User: The target is a polyhydroxyalkanoic acid system protein from Myxococcota: MKTHKIPHDLDLDLAKLAARKAAEAYGERFAEYNYKANWVRDDRVELSFEVMGKRLDGAMTVKPRQLDLELDVPFMFRPFQSKAISLIEREALSWIEKARKGELS

The starting nanobody is: QLQLQESGPGLVKPSETLSLTCTVSGGSSSEAVYLSGWIRQPPGKGLEWIGHISQSGSTYYNPSLENRVTISVDTSKNQFSLKLSSVTAADTAVYYCARLEFSDIRDLFRFYRGQGTLVTVSS

Predicted complex (target, then binder):
């Protein structure tokens, strides 16, 4: 499992709020994939999905200047690994921008 | 809107080969990255992943089935298929074809599944 680092320039409390809002926003959208977000610390969320009968697990840790994404990609999904990471990074950057603009609602 | 439709015999004799085809219609963007595959649900049990094939033709099979499974693609007909050899009553299930797409647009992924077809293995 590799850690992917996504830089941010937000205040740490704002970055944590942005991560919470993002996890909430995806809960309804991905309910059919048995999406779960479990905050194990105020700075770390564990994520899971079920796709094609297989569980995918990951985690996001909010640090002062970066987000650390961990994704445990089963062998069966390995061809998608780099694309999935790219899409997740793009979503994270979008949420960082919302936070910068004060648009977390 | 992408749609998947299973076709094939609903009854297969023991020891023979189960053969199903999935027809994909509606299309995706040319830049979509996707897997095409098969899942099944035996009576009273949960979903079981059978396998899938990537756009490049690489196959990935459930280790419990891998010596009996072949998945292939016919891009000229927008179809992909499942062959499961040497079937027994344990292979009786509802079979679904499925597609997992990743896109550059703000959606992370989208999972498509056909309505399912019951295949019964019986003498």
């Amino acid at each position: 499992m590799k850690t992917h680092k996504i830089p941010h320039d937000l205040d740490l409390d704002l970055a944590k709020l942005a991560a919470r809002k993002a996890a909430e926003a995806y809960g309804e959208r991905f309910a059919e994939y048995n999406y779960k977000a479990n905050w194990v610390r105020d700075d770390r969320v564990e994520l899971s999905f079920e796709v094609m009968g297989k569980r995918l697990d990951g985690a996001m840790t909010v640090k002062p200047r970066q987000l650390d994404l961990e994704l445990d990609v089963p062998f069966m999904f390995r061809p998608f690994q780099s694309k999935a990471i790219s899409l997740i990074e793009r979503e994270a950057l979008s949420w960082i921008e919302k936070a910068r603009k004060g648009e977390l609602s | 809107q992408l749609q998947l439709q299973e076709s094939g015999p609903g009854l297969v004799k023991p020891s023979e080969t189960l053969s199903l085809t999935c027809t994909v219609s509606g299309g995706s963007s040319s830049e979509a990255v996707y897997l095409s595959g098969w899942i099944r649900q035996p009576p009273g049990k949960g979903l079981e992943w059978i396998g899938h094939i990537s756009q490049s033709g690489s196959t990935y099979y459930n280790p419990s089935l891998e010596n009996r499974v072949t998945i292939s693609v016919d891009t000229s007909k927008n179809q992909f298929s499942l062959k499961l050899s040497s079937v027994t009553a344990a292979d009786t299930a509802v079979y679904y074809c499925a597609r997992l797409e990743f896109s550059d647009i703000r959606d992370l992924f989208r999972f498509y599944r056909g309505q399912g077809t019951l295949v019964t293995v019986s003498s």

How does it sit on the target?

Expert: It covers a largely hydrophobic, mostly helical patch. Numbering sequentially along each chain, CDR1's Val33 and Leu35 meet target Phe80, CDR2's His52 hydrogen-bonds to the backbone of target Met76, and framework Ile39 and Trp49 touch target Met52. CDR3 spreads from target Phe30 and Tyr33 across to Lys83 and Leu87. All structures and shifts in binding here are predictions, not measurements.

User: With that as the template, how does a variant with phenylalanine in place of Leu35 and tyrosine in place of Phe109 fare?

Expert: It is predicted to fare worse. In the template, Leu35 rests against target Phe77 and Phe80, while CDR3's Phe109 nestles among target Phe30, Tyr33, Phe49 and Val51. Extra bulk or a hydroxyl may fit these greasy sites poorly, but the variant has no reliable pose, and neither change can be blamed alone.

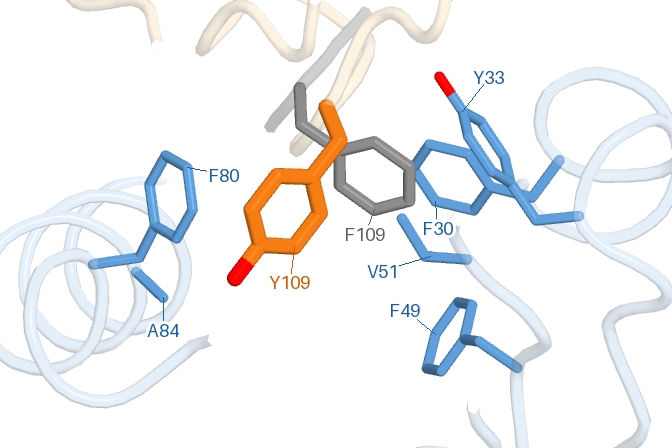
Tyrosine (orange) in place of Phe109 (gray), with target residues in blue, including Phe30, Tyr33, Phe49 and Val51. The close-ups each come from a single predicted structure, whose polar contacts are dashed; the text follows the consensus of the predictions, so the two can differ.

User: Would tyrosine in place of Leu100 and methionine in place of Leu108 be worth keeping?

Expert: Not especially; predicted binding barely changes, so the template stays. In CDR3, position 100 keeps target Phe77 and Phe80 and trades Val51 for Met52 and Met76, while 108 leaves target Phe30 and Leu87 for Tyr33. The binder shifts, bringing Arg106 against target Arg29 but breaking Phe111's backbone hydrogen bond to target Tyr33. Gains and losses may cancel.

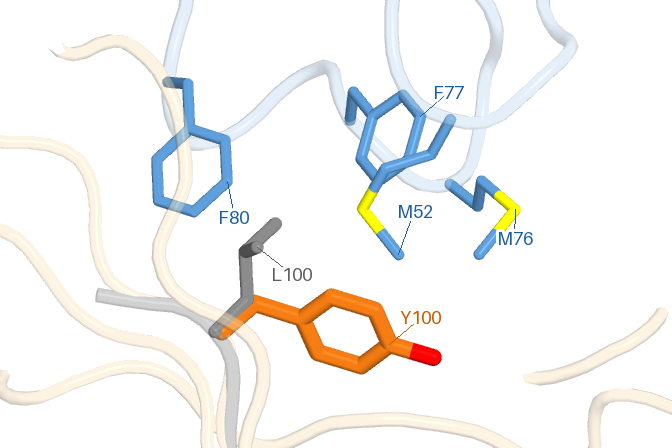
Tyrosine in place of Leu100 near target Met52, Met76, Phe77 and Phe80, with the old binder laid onto the new pose.

User: Is arginine in place of Ser103, with serine in place of Phe109, likely to strengthen binding?

Expert: No, it is predicted to weaken it. CDR3's Ser103 only grazes target Leu87, whereas Phe109 fills an aromatic pocket. Serine would plausibly leave that pocket empty, though the new contacts are uncertain and arginine may contribute.

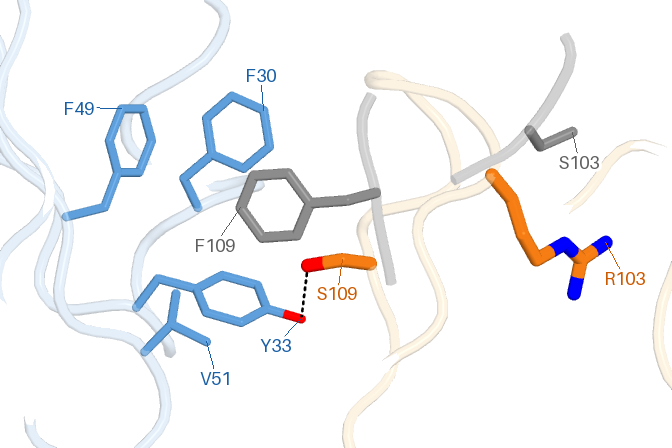
Serine in place of Phe109 and arginine in place of Ser103, with target Phe30, Tyr33, Phe49 and Val51.

User: Would you expect valine in place of Phe102 and phenylalanine in place of Asp107 to help?

Expert: No, modelled engagement seems unaffected. In the template's CDR3, Phe102 lies against target Phe80, Lys83, Ala84 and Leu87, and Asp107 brushes target Arg29 and Leu87. Without a dependable pose, it is unclear whether the lost ring is dispensable or the new one compensates.

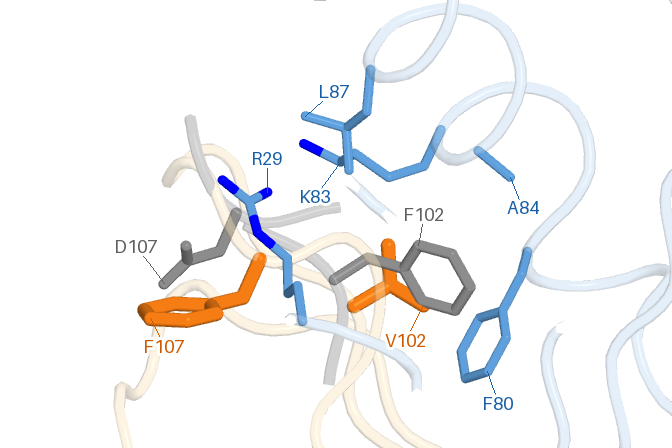
Valine in place of Phe102 and phenylalanine in place of Asp107, with target Arg29, Phe80, Lys83 and Leu87.

User: Rate aspartate in place of Phe102 together with glutamate in place of Asp104.

Expert: Neutral, by prediction. Asp104 forms a salt bridge with target Lys83, and glutamate preserves that negative charge. Aspartate removes Phe102's hydrophobic surface, hinting that the ring is not essential, although the variant cannot be placed with confidence.

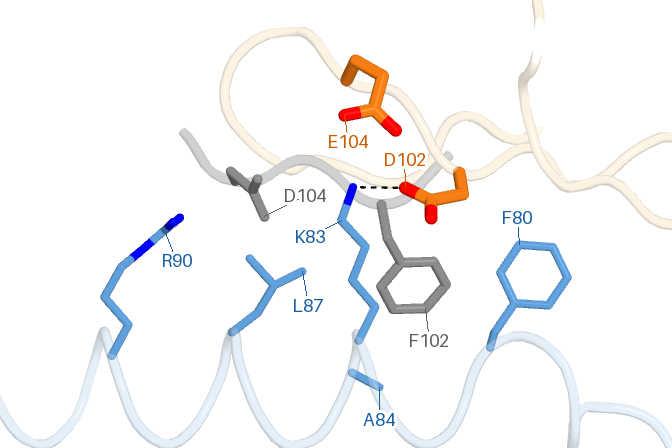
Aspartate in place of Phe102 and glutamate in place of Asp104, with target Phe80, Lys83, Leu87 and Arg90.

User: I'm worried threonine in place of Ser103 and asparagine in place of Phe109 might wreck binding. Should I be?

Expert: Yes, binding is predicted to worsen. Threonine is a modest change at the edge of the interface, while asparagine puts a polar amide where a ring meets the target's aromatics. That makes 109 the likelier cause, though no trustworthy pose confirms it.

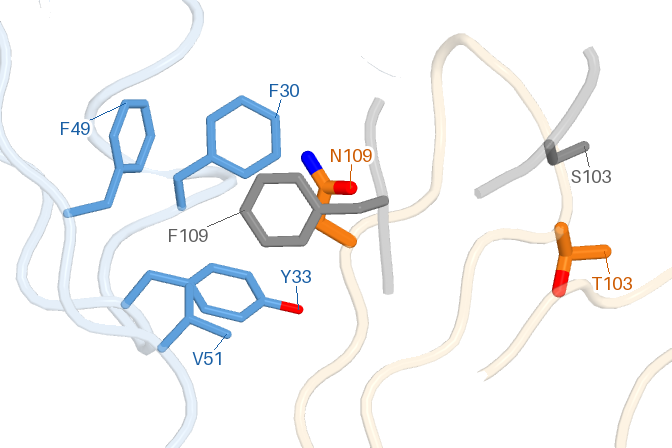
Asparagine in place of Phe109 and threonine in place of Ser103, with target Phe30, Tyr33, Phe49 and Val51.

User: How does glutamate in place of Phe109, alone, compare with the template?

Expert: It fares worse in the prediction, and this step isolates position 109. Where glutamate settles is unresolved, but burying a charge beside target Phe30, Phe49 and Val51 would presumably be costly.

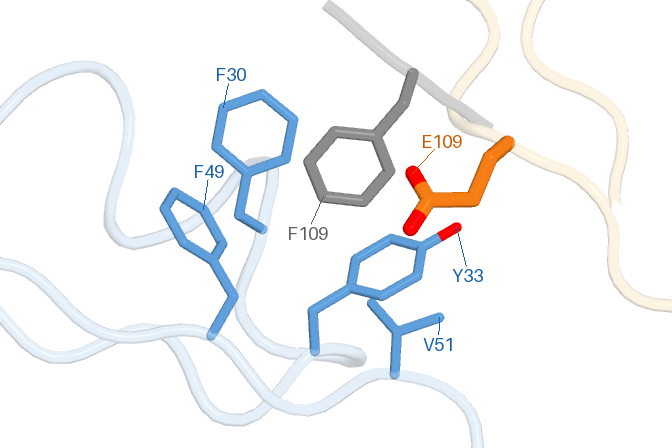
Glutamate in place of Phe109, with target Phe30, Tyr33, Phe49 and Val51.

User: If arginine in place of Phe102 and proline in place of Asp104 were adopted, would they be worth keeping?

Expert: Not especially; computed binding hardly moves. Arg102 retains target Phe80 and Lys83 but loses Ala84 and Leu87, and brings a like charge near that lysine. Proline gives up the salt bridge. As the binder shifts, Phe109 leaves target Phe30 and Tyr33 for Phe80 and Lys83, which may offset those costs.

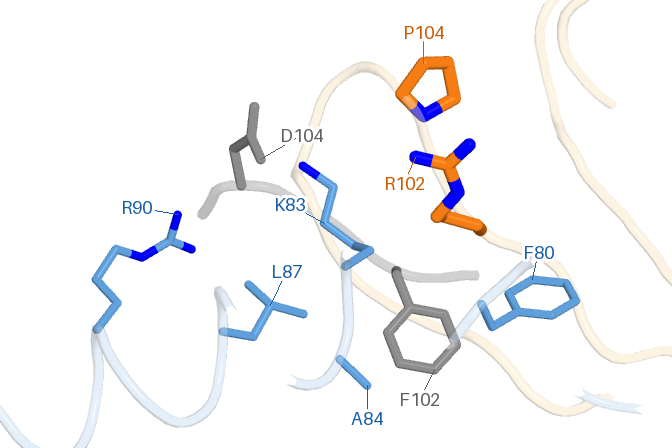
Arginine in place of Phe102 and proline in place of Asp104, with target Phe80, Lys83, Leu87 and Arg90.

User: Are glutamine in place of Tyr34 and asparagine in place of Asp107 likely to strengthen binding?

Expert: No, the expected effect is neutral. CDR1's Tyr34 only skims target Phe80, and Asp107 is similarly peripheral, so there may be little to lose. The replacements' contacts are uncertain.

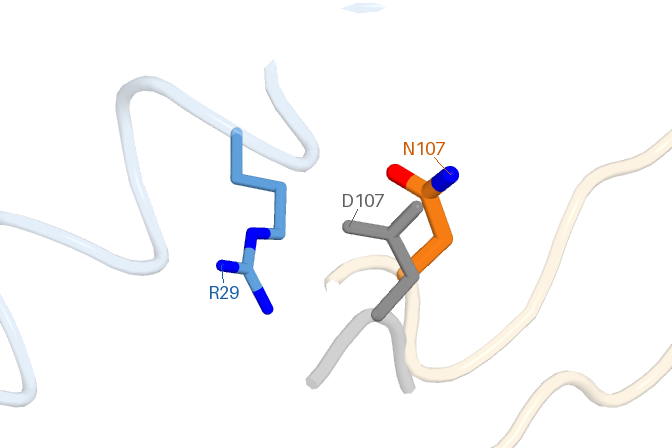
Asparagine in place of Asp107, with target Arg29.

User: Would you expect arginine in place of Phe109 to help the binder engage?

Expert: No, it is predicted to hinder engagement, and no clear pose emerges. With either charge faring worse here, the pocket around target Phe30 and Val51 seems to prefer a nonpolar ring, which also fits the serine, asparagine and tyrosine variants.

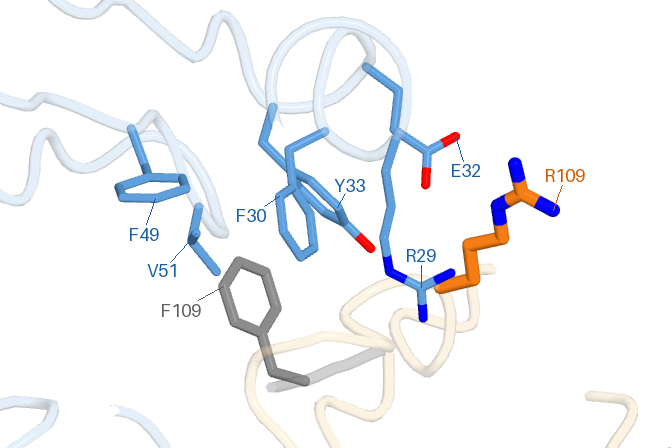
Arginine in place of Phe109, laid onto the earlier design's pose, with target Arg29, Phe30, Glu32, Tyr33 and Val51.

User: Rate phenylalanine in place of Tyr34.

Expert: Most likely neutral, according to the prediction. It removes just a hydroxyl from a residue that hardly reaches target Phe80. The new pose is uncertain, and the starting design remains the template.

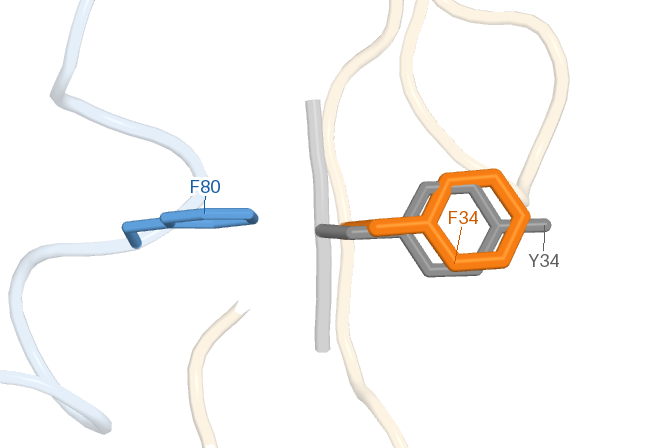
Phenylalanine in place of Tyr34, with target Phe80.

User: Should I worry about valine in place of Leu35 and glutamate in place of Arg106?

Expert: No, predicted binding improves greatly, and this becomes the template. The shorter Val35 keeps target Phe80 and releases Phe77. Arg106 only grazes target Glu91, and Glu106 has no steady partner. The binder resettles: Asp107 gains a backbone hydrogen bond to target Arg90, Phe109 moves from target Phe30 and Tyr33 to Phe80 and Ala84, and Phe111 loses its backbone bond to target Tyr33. A smaller residue at 35 may permit better seating, but this step cannot separate the changes.

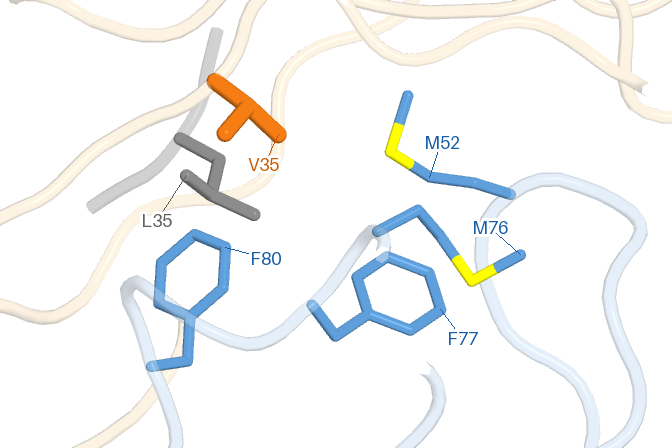
Valine in place of Leu35, with target Met52, Met76, Phe77 and Phe80.

User: How does leucine in place of Phe111 fare against this template?

Expert: About equally in the prediction, so it is not kept. This CDR3 position holds on to target Tyr33 but loses Met52, and binder Tyr60 slips off target Pro79. A smaller hydrophobic side chain apparently suffices.

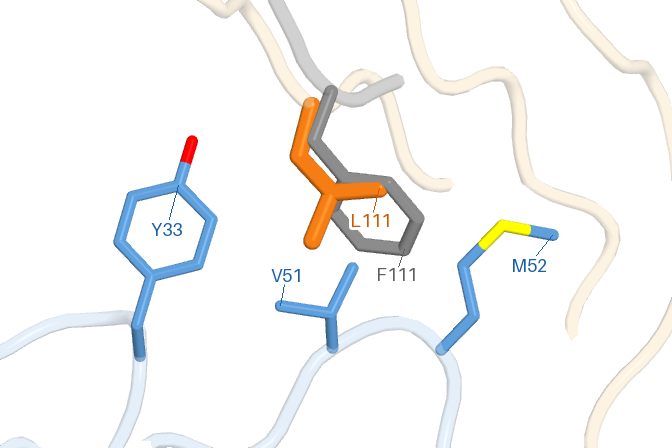
Leucine in place of Phe111, with target Tyr33, Val51 and Met52.

User: Would serine in place of Tyr60 be worth adopting?

Expert: No, computed binding declines. CDR2's Tyr60 lies across target Phe75, Met76 and Pro79, whereas serine scarcely reaches Phe75 and Met76. It is probably too small and polar to cover that hydrophobic surface.

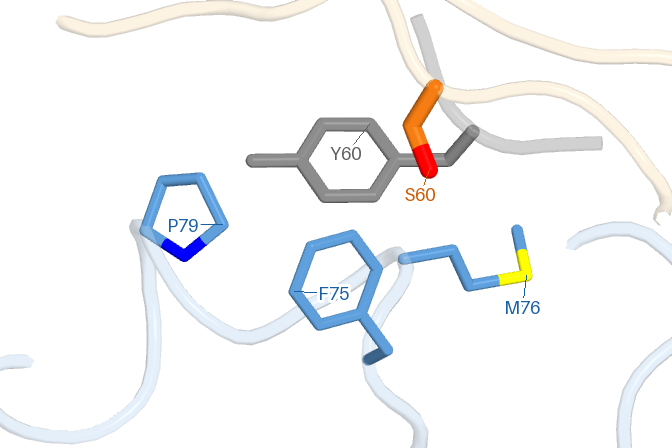
Serine in place of Tyr60, with target Phe75, Met76 and Pro79.

User: Are phenylalanine in place of Tyr61 and leucine in place of Phe102 likely to strengthen binding?

Expert: Yes, that is the prediction, and both enter the template. Phe102 by now touches only target Lys83, while leucine also reaches Phe80, Ala84 and Leu87, perhaps fitting the helix face better. CDR2's position 61 goes from no stable contact to brushing target Phe75.

The pose moves too. Glu31 gains a backbone hydrogen bond to target Lys83, Val33 meets that lysine, and Val35 reaches target Pro79. Meanwhile Ile39 and Trp49 leave target Met52, and His52 leaves target Phe77. The credit belongs to the pair.

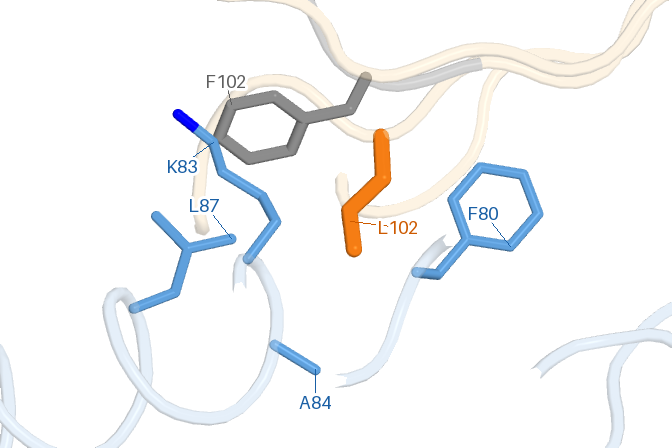
Leucine in place of Phe102, with target Phe80, Lys83, Ala84 and Leu87.

User: Would you expect leucine in place of Val35 to help?

Expert: No, it is predicted to hinder engagement severely. Either residue touches target Pro79 and Phe80, but Glu31 loses its bond to target Lys83, Ile105 leaves target Phe30, and Leu100 trades target Met52 for Val51. Asp104 gains a salt bridge to target Lys83 and contact with Leu87, apparently without compensating. This step isolates position 35 and suggests that extra bulk there disturbs the wider fit.

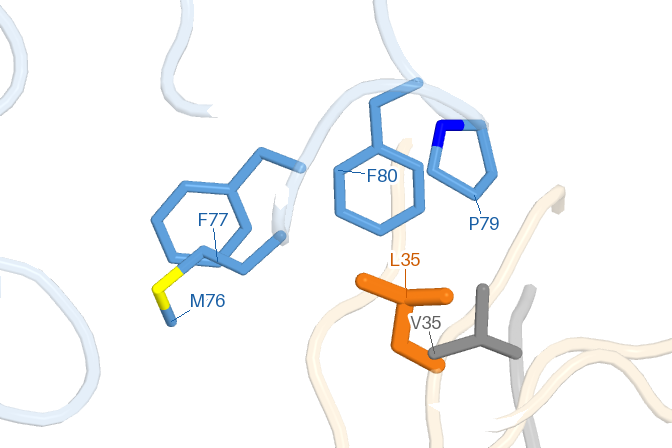
Leucine in place of Val35, with target Met76, Phe77, Pro79 and Phe80.

User: Rate tyrosine in place of the binder's Val33.

Expert: Very harmful, by prediction. Like valine, tyrosine contacts target Phe80 and Lys83, but Glu31's backbone bond to that lysine disappears and Ser54 leaves target Pro79. The large ring may prop CDR1 away from the helix.

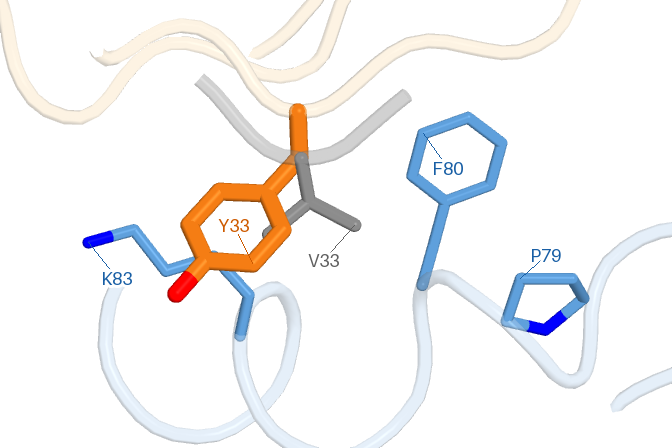
Tyrosine in place of binder Val33, with target Pro79, Phe80 and Lys83.

User: I'm worried leucine in place of Ser103 might wreck binding. Should I be?

Expert: No, it is expected to enhance binding, and it joins the template. Serine only skims target Lys83 and Leu87, whereas Leu103 makes a backbone hydrogen bond to Lys83. Leucine's side chain cannot form that bond, so it may act by favoring a suitable CDR3 shape.

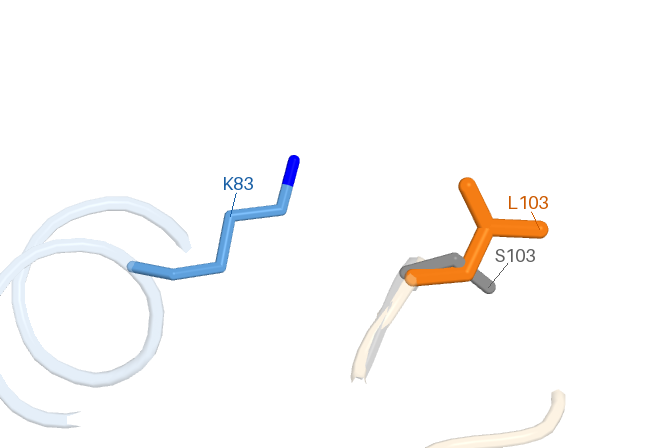
Leucine in place of Ser103, with target Lys83.

User: Which design comes out best overall?

Expert: This one, predicted to bind far better than the start: QLQLQESGPGLVKPSETLSLTCTVSGGSSSEAVYVSGWIRQPPGKGLEWIGHISQSGSTYFNPSLENRVTISVDTSKNQFSLKLSSVTAADTAVYYCARLELLDIEDLFRFYRGQGTLVTVSS

It carries Val35, Phe61, Leu102, Leu103 and Glu106, and its interface is modelled with confidence.

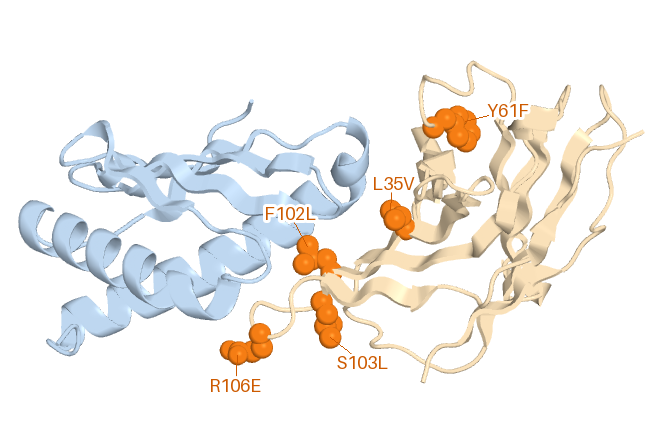
The final complex, with the target pale blue, the binder pale orange and side chains that differ from the start as orange spheres.

User: What does this target want from a binder?

Expert: The predictions favor close hydrophobic cover around target Phe80, supplied by binder Val33, Val35, Leu100, Leu102 and Phe109. They favor compact side chains at 33 and 35, a broad ring at 60 against target Phe75 and Pro79, and phenylalanine at 109, which ends up among target Tyr33, Val51 and Phe80.

Backbone hydrogen bonds surround that core, linking Glu31 and Leu103 to target Lys83, Asp107 and Phe109 to target Tyr33, and His52 to target Met76. Glu106 ends up in a salt bridge with target Arg29, although it, like Phe61 and Leu102, is favored only as part of a pair. Leucine at 103 is favored on its own.

Binder positions 34, 104, 107 and 111 appear tolerant of the changes tried. The predictions argue against adding bulk at 33 or 35, shrinking Tyr60 to serine, and putting a polar or charged side chain at 109.